Q: The target is a DinB family protein from Streptomyces varsoviensis, and the sequence may be only one domain of it: MAELPARCRGLLAGHTGYERHPDLGWTPAGYVSHITDNLRNWAERLAGARLSGAVDVPGYDPDLVAEGRSYNRIAPAAALWSLERAADAWASSVTAALDAGTVLRHAERGAQRAEDVARNNAHDGHHHLWDIQRILRYAGRPKV
The binder is a nanobody, numbered here straight along its chain rather than by an antibody scheme: EVQLVESGGGLVQAGGSLRLSCVASGITMDLDFAAWYRQPPGNERDWVATITVGRPSYADSVKGRFTVSRDNAKNTLYLQMNSLEPEDTATYYCWDFDNNIWGQGTLVTVSS

Folding the sequences together gives this model.
């Protein structure tokens, strides 16, 4: 998880970051921004539970967030910059939550330890690296 | 048992050259989506060079000095490092984006 910004930088290097795949909803920069927003959201949720007992967390609509933040038009350099900040905030928050034994109550997942949240976020990040690779493979195909 | 194995590291004088290799076993590495990273002592792993869709790209700190290449027949990724500087001292890792795996790393030490 801490290395995710470097992986995204390496993956997008030499590409516009605005490529599209017909089966995927966002550009590569859009998927980077989604990872960023997910990490920021979960960092805040863990901090809220640890610092103030705010343990109940709702689901959120990622398509609504993407529309409001214009994921498909975000500059790739800005998206990568934001991801680095979000990864740092996430690392700080999850470390503190692990040390405190923090538990959340998710509307769909039920009780979640800080370790469970960390595992789910790692899976989410890996999945979206695959989405970016799918887009880049599609866009790099020869056009005859 | 899928693994990536880096080799070719060692001690070299500033201004010298080394060629690193990364060989995949147990799977065919997608050499159209592979990269080199490095971890300086006491620091985070950082990006060095990438091949994506057959196209190489480089971090600014190594551009013009390092060249990434591949040999698909040997399932091998290479990093040619020229004009080495003490700041290039690090453990170098290859990375397979498709399978999300690291190699064990190979240590490069550049002395002045």
């Amino acid at each position: 998880m801490a290395e995710l910004p470097a992986r995204c930088r390496g993956l997008l290097a030499g590409h516009t970051g605005y490529e599209r795949h017909p089966d995927l909803g966002w550009t590569p920069a859009g998927y980077v921004s989604h990872i960023t927003d997910n990490l920021r959201n979960w960092a805040e949720r863990l901090a809220g539970a640890r610092l103030s007992g705010a343990v109940d967390v709702p689901g959120y609509d990622p398509d609504l967030v993407a529309e409001g933040r214009s994921y498909n038009r975000i500059a790739p350099a800005a998206a990568l910059w934001s991801l680095e900040r979000a990864a740092d905030a996430w690392a700080s928050s999850v470390t503190a939550a692990l040390d405190a034994g923090t538990v959340l109550r998710h509307a769909e997942r039920g009780a979640q330890r800080a370790e469970d949240v960390a595992r789910n976020n790692a899976h989410d990040g890996h999945h979206h690296l695959w989405d970016i690779q799918r887009i880049l493979r599609y866009a790099g195909r020869p056009k005859v | 048992e899928v693994q990536l194995v880096e080799s070719g590291g060692g001690l070299v004088q500033a201004g010298g050259s080394l060629r690193l290799s990364c060989v995949a076993s147990g799977i065919t590495m997608d050499l159209d989506f592979a990269a080199w990273y490095r971890q300086p002592p006491g620091n985070e792993r950082d990006w060095v060079a990438t091949i994506t869709v057959g196209r190489p790209s480089y971090a600014d700190s190594v551009k013009g000095r390092f060249t990434v290449s591949r040999d698909n027949a040997k399932n091998t990724l290479y990093l040619q490092m020229n004009s080495l500087e003490p700041e290039d001292t690090a453990t170098y890792y290859c990375w397979d984006f498709d399978n999300n795996i690291w190699g064990q790393g190979t240590l490069v030490t550049v002395s002045s």
How does this starting design sit?

A: In the modelled complex it covers helical target residues from Ala6 to Leu11 and from His126 to Arg137, plus the loop around Ala13 to His15. The binder's Asp30 and Asp98 form salt bridges with target Arg137, and its Asp46 pairs with target Arg9. Phe33 and Phe97 pack on target Leu11. Thr50, Ser57 and Tyr37 use their side chains to hydrogen-bond to the target's backbone. No laboratory test stands behind any of this: the structures and the effects on binding are all computed.

Q: The first candidate carries two mutations: glycine in place of Arg55 and aspartate in place of Asn100. Arg55, in CDR2, only grazes target Gly14 and His15. Asn100, in CDR3, hydrogen-bonds to target Arg7 and His126 and packs on His126. Is the pair likely to be harmful to binding?

A: Yes, the prediction is strongly harmful, and the template stays as it is. The model offers no reliable placement, so the new contacts can't be read. An acid near Arg7 should suit its charge, so losing Arg55 may be the problem, but the pair doesn't separate the two effects.

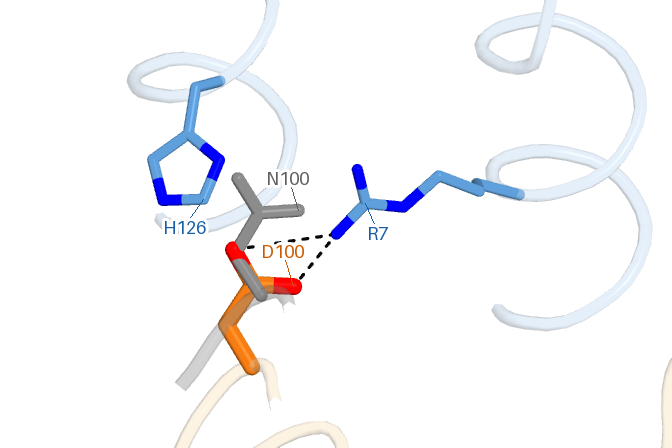
Asparagine (gray) and its replacement aspartate (orange) at binder position 100, with target Arg7 and His126 in blue. Only one of the repeated predictions is pictured each time, with dashes for its possible hydrogen bonds; the text counts only contacts that most of the models share.

Q: Next, leucine in place of Met29. This CDR1 residue has no lasting contact with the target. Which is predicted to bind more tightly, the candidate or the template?

A: The template, by a plain margin, so it is kept. The candidate's pose is too uncertain to show contacts. Both side chains are nonpolar and the old one touches nothing steadily, so the contacts don't explain the loss.

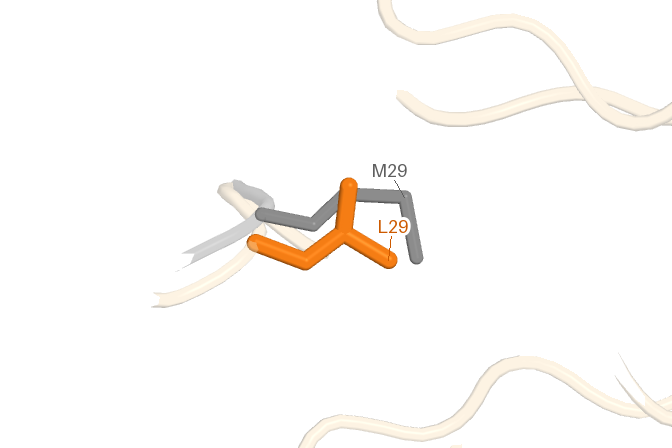
Leucine in place of Met29, laid onto the earlier design's pose, with no target residue close enough to draw.

Q: Now tyrosine in place of Phe33. This CDR1 ring packs on target Leu11, Gln133, Leu136 and Arg137. What happens to predicted affinity?

A: It falls sharply, and the template is unchanged. No dependable pose emerges. Tyrosine keeps the ring but adds a polar hydroxyl, which may sit poorly in a contact that includes two leucines.

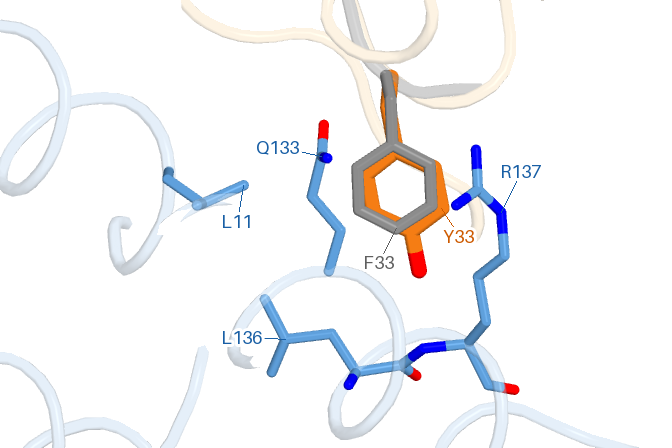
Tyrosine in place of Phe33, laid onto the earlier design's pose, near target Leu11, Gln133, Leu136 and Arg137.

Q: What about leucine in place of both Phe33 and Phe97? Phe33 has the contacts just described, and Phe97, in CDR3, packs on target Leu11. Is this likely to be harmful?

A: Yes, it is predicted to be harmful, though less drastically than the tyrosine. The template stands. The model can't place the candidate with confidence. Leucine is nonpolar but smaller and not aromatic, so lost ring contact is a plausible cause, at one position or both.

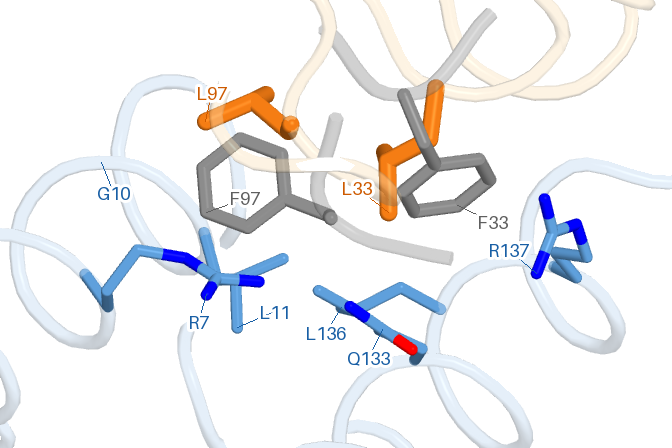
Leucine in place of Phe33 and Phe97, with target Arg7, Gly10, Leu11, Gln133, Leu136 and Arg137.

Q: The next candidate puts tyrosine in place of Phe33 again, now with glycine in place of Ser57. Ser57, in CDR2, packs on target Ala13 and hydrogen-bonds to its backbone. Which is predicted to bind better?

A: The template, by a wide margin, so neither mutation is kept. Again there is no pose to trust. Glycine has no side chain to make serine's hydrogen bond, but tyrosine at 33 is already predicted to be very damaging alone, so glycine's share is unknown.

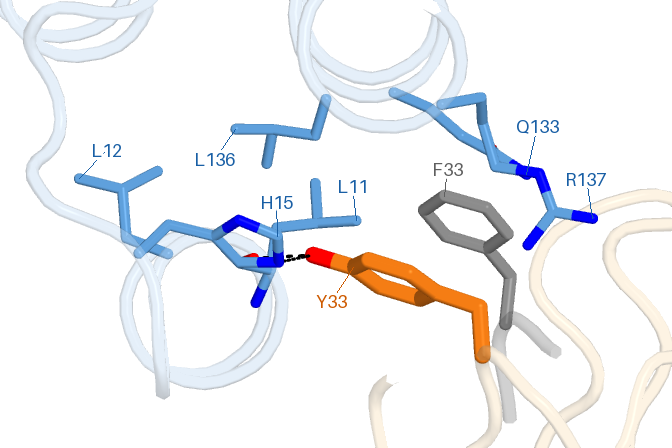
Tyrosine in place of Phe33, with target Leu11, Leu12, His15, Gln133, Leu136 and Arg137.

Q: Then methionine in place of Ser57, tried alone. How does predicted affinity change?

A: It drops a long way, and serine remains in the template. The candidate's contacts can't be resolved. Methionine is bulkier and lacks the hydroxyl, so it probably gives up the hydrogen bond to Ala13's backbone.

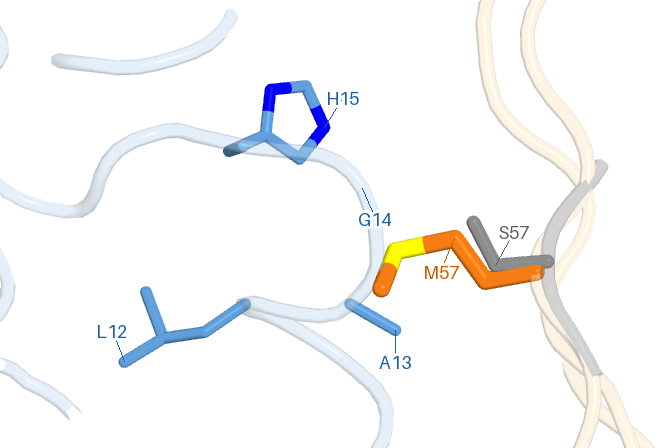
Methionine in place of Ser57, laid onto the earlier design's pose, near target Leu12, Ala13, Gly14 and His15.

Q: Now leucine in place of Met29 together with aspartate in place of Asn100. Met29 has no steady contact, while Asn100 hydrogen-bonds to target Arg7 and His126 and packs on His126. Is this pair likely to be harmful?

A: No, it is predicted to be strongly beneficial, and both mutations enter the template. Asp100 now forms a salt bridge with target Arg7 and still packs on His126. Binder Asp32 gains a salt bridge with target Arg137. Phe33 shifts, keeping Leu11, gaining Gly10 and losing Gln133, Leu136 and Arg137. Leu29 still touches nothing steadily. The new charge pairing at Arg7 probably helps, but aspartate hasn't been tested alone, so the gain belongs to the pair.

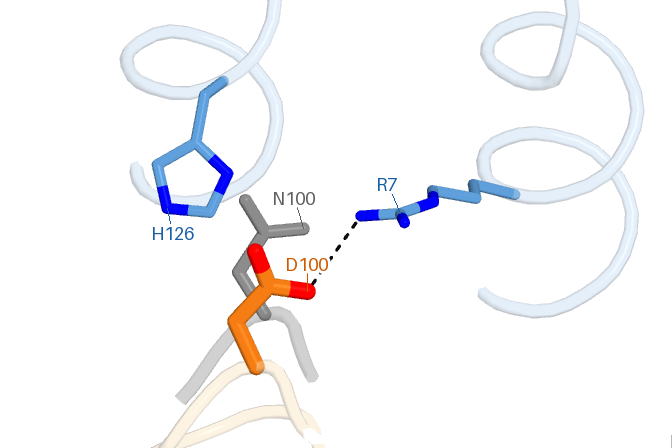
Aspartate in place of Asn100, with target Arg7 and His126.

Q: On this new template, glutamine replaces Asp32, the CDR1 residue that now packs on target Arg137 and forms a salt bridge with it. Which is predicted to bind more tightly?

A: The template, by far, so Asp32 stays. The candidate has no well-defined pose. Glutamine is polar but uncharged, so it can't form a salt bridge with Arg137, which likely accounts for at least part of the loss.

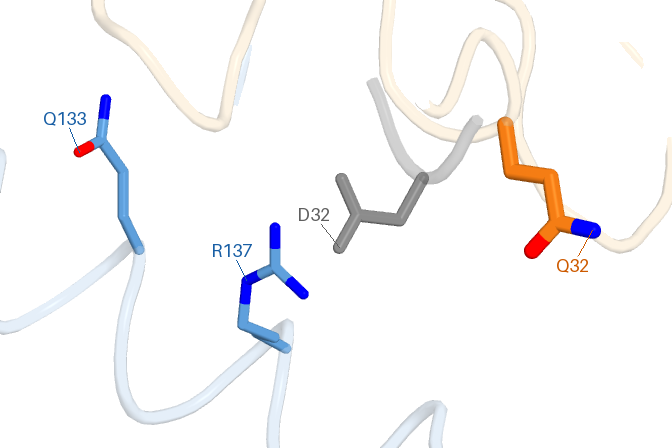
Glutamine in place of Asp32, with target Gln133 and Arg137.

Q: Next, glutamate in place of Asp32 and isoleucine in place of Thr50. Asp32 has the same Arg137 contacts, and Thr50, in CDR2, hydrogen-bonds to the backbone of target Gly10. What happens to predicted affinity?

A: It falls heavily, and the template keeps both old residues. No firm contacts can be read. Isoleucine's side chain can't hydrogen-bond, a likely cost at 50. Glutamate keeps the charge but is longer. Which change does more harm is unresolved.

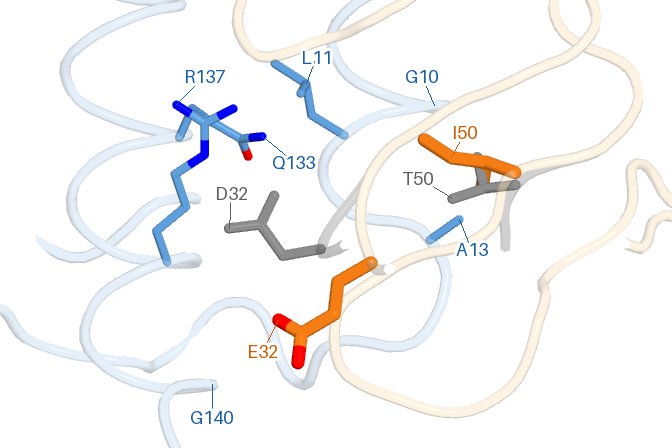
Glutamate in place of Asp32 and isoleucine in place of Thr50, laid onto the earlier design's pose, near target Gly10, Leu11, Ala13, Gln133, Arg137 and Gly140.

Q: Is tryptophan in place of Phe33 likely to be harmful? In this template, Phe33 packs on target Gly10 and Leu11.

A: Yes, severely so by prediction, and phenylalanine is retained. The model doesn't settle on an interface. Tryptophan is aromatic but larger, so it may simply not fit where phenylalanine does.

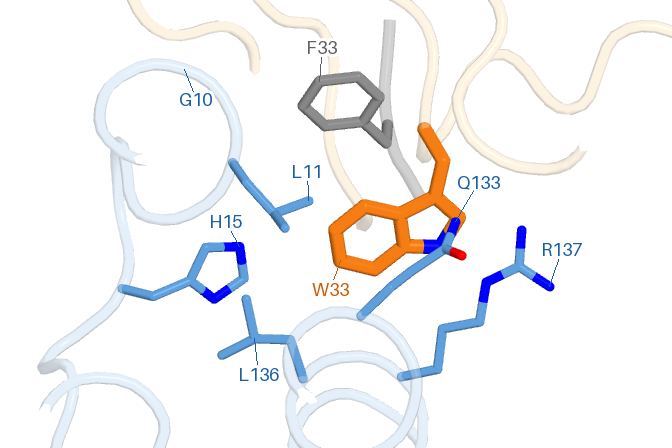
Tryptophan in place of Phe33, with target Gly10, Leu11, His15, Gln133, Leu136 and Arg137.

Q: Then tyrosine in place of both Phe97 and Asp100. Phe97 now packs on target Leu11, Leu129, Trp130 and Gln133, while Asp100 has its salt bridge with Arg7 and its packing on His126. Which version is predicted to bind better?

A: The template, by a large margin, and it carries on unchanged. The candidate's placement is unclear. Tyrosine at 100 has no negative charge to pair with Arg7, a likely loss, but the effect of tyrosine at 97 isn't isolated.

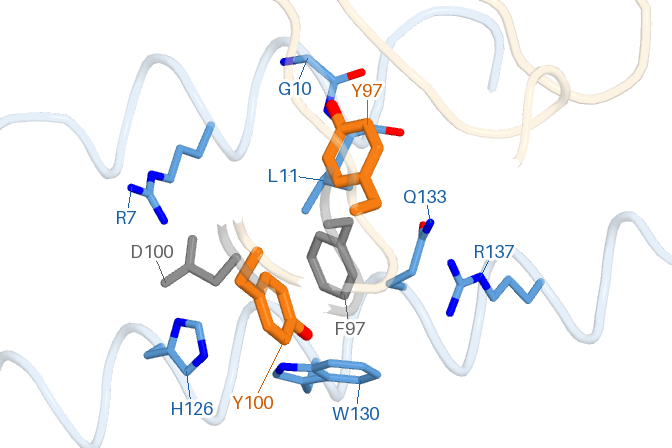
Tyrosine in place of Phe97 and Asp100, laid onto the earlier design's pose, near target Arg7, Gly10, Leu11, His126, Trp130, Gln133 and Arg137.

Q: Now leucine in place of Asp98, a CDR3 residue that packs on target Trp130 and forms a salt bridge with Arg137. How does predicted affinity respond?

A: It falls steeply, so Asp98 remains. There is no credible pose to inspect. Leucine could still offer nonpolar contact to Trp130, but it has no charge for Arg137, and that is the probable weakness.

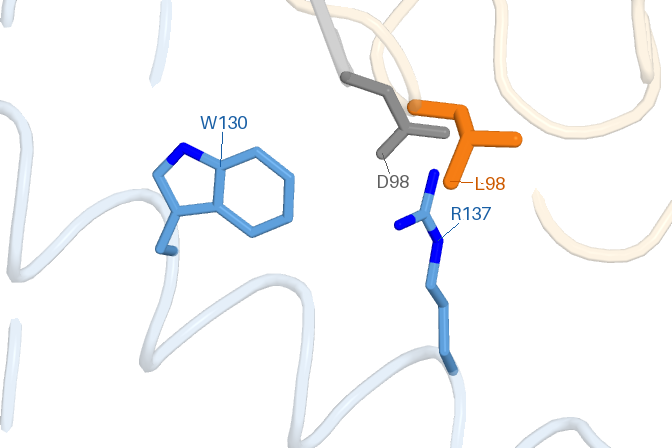
Leucine in place of Asp98, laid onto the earlier design's pose, near target Trp130 and Arg137.

Q: Would tryptophan in place of Asp98 be harmful? The old contacts are the same: Trp130 and Arg137.

A: Yes, very harmful by prediction, and the template is kept. The new contacts stay undetermined. An aromatic side chain might stack near Trp130, yet it too lacks the negative charge, and it is much bulkier.

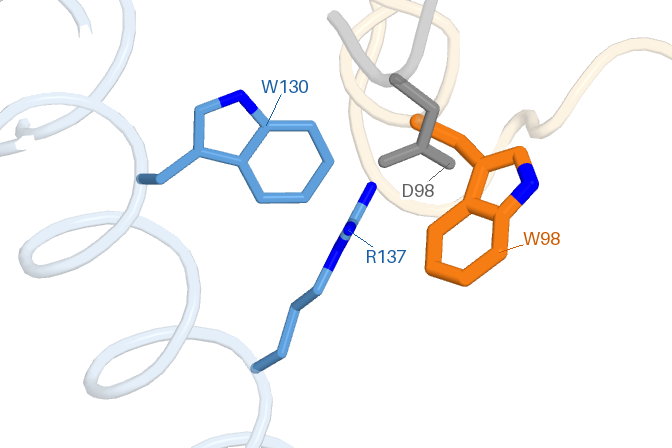
Tryptophan in place of Asp98, laid onto the earlier design's pose, near target Trp130 and Arg137.

Q: The next candidate has glutamate in place of Asp30 and isoleucine in place of Phe33. Asp30, in CDR1, forms a salt bridge with target Arg137, and Phe33 packs on Gly10 and Leu11. Which is predicted to bind more tightly?

A: The template, decisively, so neither mutation is adopted. The model can't fix the candidate's position. Isoleucine loses the aromatic ring, a plausible cost. Glutamate keeps the charge on a longer side chain, and its own effect can't be separated.

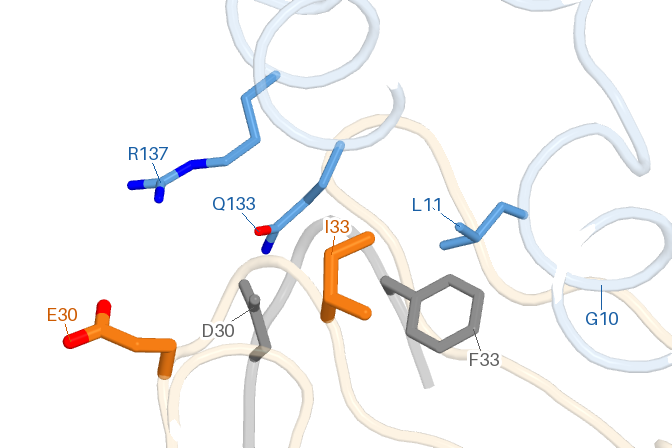
Glutamate in place of Asp30 and isoleucine in place of Phe33, with target Gly10, Leu11, Gln133 and Arg137.

Q: Next, glycine in place of Val53. This CDR2 residue packs on target His15, Leu136 and Gly140 in the starting design, but has no steady contact in the current template. What happens to predicted affinity?

A: It rises by a plain margin, and glycine joins Leu29 and Asp100 in the template. Gly53 makes no steady contact either, so direct contacts don't explain the gain.

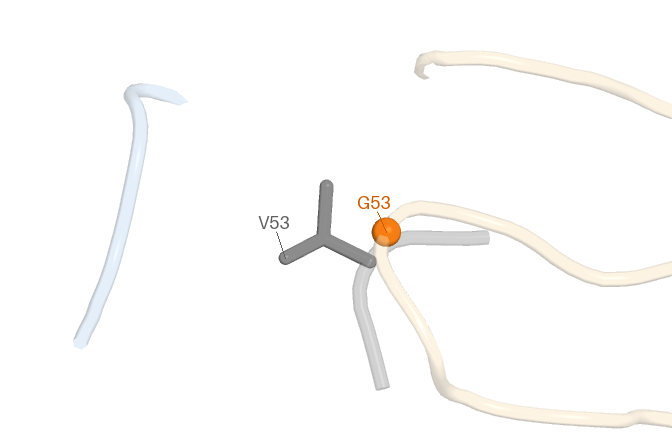
Glycine in place of Val53, with no target residue close enough to draw.

Q: Is proline in place of Thr52 likely to be harmful? Thr52, in CDR2, has only a marginal contact with target His15.

A: Yes, it is predicted to be highly harmful, and threonine stays. No pose is reliable enough to read. So slight a contact can't explain so large a loss. Proline restricts the backbone, so a disturbed loop is possible.

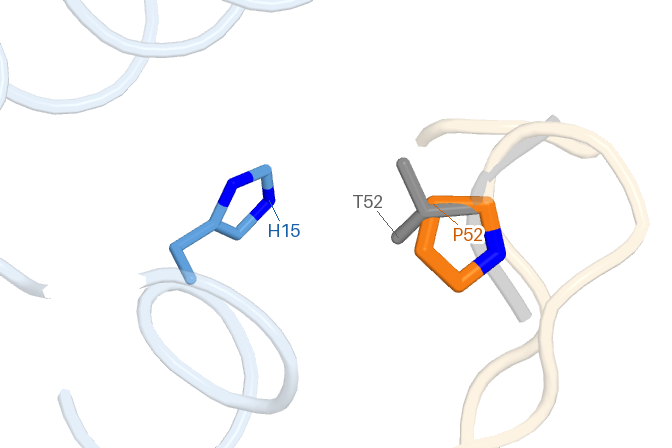
Proline in place of Thr52, laid onto the earlier design's pose, near target His15.

Q: And tryptophan in place of Phe97, which packs on target Leu11, Leu129, Trp130 and Gln133? Which is predicted to bind better?

A: The template, again by a wide margin, so Phe97 is kept. The candidate's interface can't be defined. Tryptophan is aromatic but bigger, and may be too large for this site.

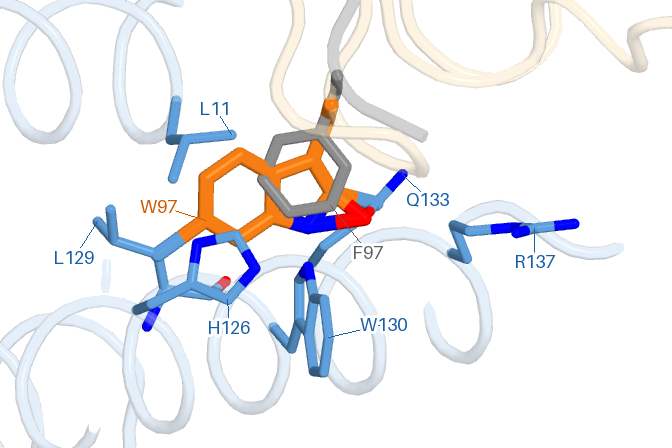
Tryptophan in place of Phe97, with target Leu11, His126, Leu129, Trp130, Gln133 and Arg137.

Q: Which design is best overall, then?

A: The template with leucine at 29, glycine at 53 and aspartate at 100. It is predicted to bind far better than the start, with a confidently modelled interface: EVQLVESGGGLVQAGGSLRLSCVASGITLDLDFAAWYRQPPGNERDWVATITGGRPSYADSVKGRFTVSRDNAKNTLYLQMNSLEPEDTATYYCWDFDNDIWGQGTLVTVSS

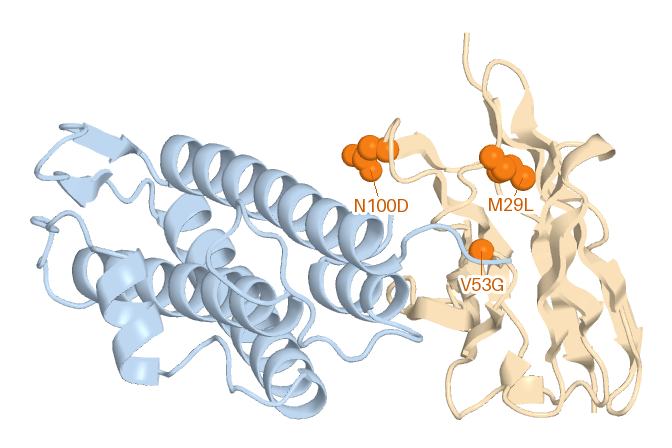
The whole final complex, target in pale blue and binder in pale orange, with the side chains that differ from the start as orange spheres.

Q: What does this target want from a binder?

A: The predictions favor acids facing its arginines. Binder Asp30, Asp32 and Asp98 pair with target Arg137, Asp46 with Arg9, and Asp100 with Arg7. Uncharged replacements at 32 and 98 are predicted to be very costly. Glutamate at 30 or 32 appears only in failed pairs, so its own effect is open.

Phenylalanine is favored at 33 and 97, against Leu11 and its neighbors. At 33, tyrosine and tryptophan each do badly alone, while leucine and isoleucine fail in pairs. At 97, tryptophan fails alone, and leucine and tyrosine fail only in pairs.

In CDR2, small hydroxyl side chains suit positions 50 and 57, where they hydrogen-bond to the target's backbone. Methionine at 57 is clearly disfavored, while isoleucine at 50 and glycine at 57 were tested only in company. Arg55 is worth keeping with caution: it hydrogen-bonds to Gly14's backbone in the final model, but its loss was never tested alone.

Positions without firm contacts still matter. Glycine is favored at 53 and proline disfavored at 52. Leucine at 29 is predicted to hurt alone yet belongs to a winning pair, so its value seems to depend on its surroundings.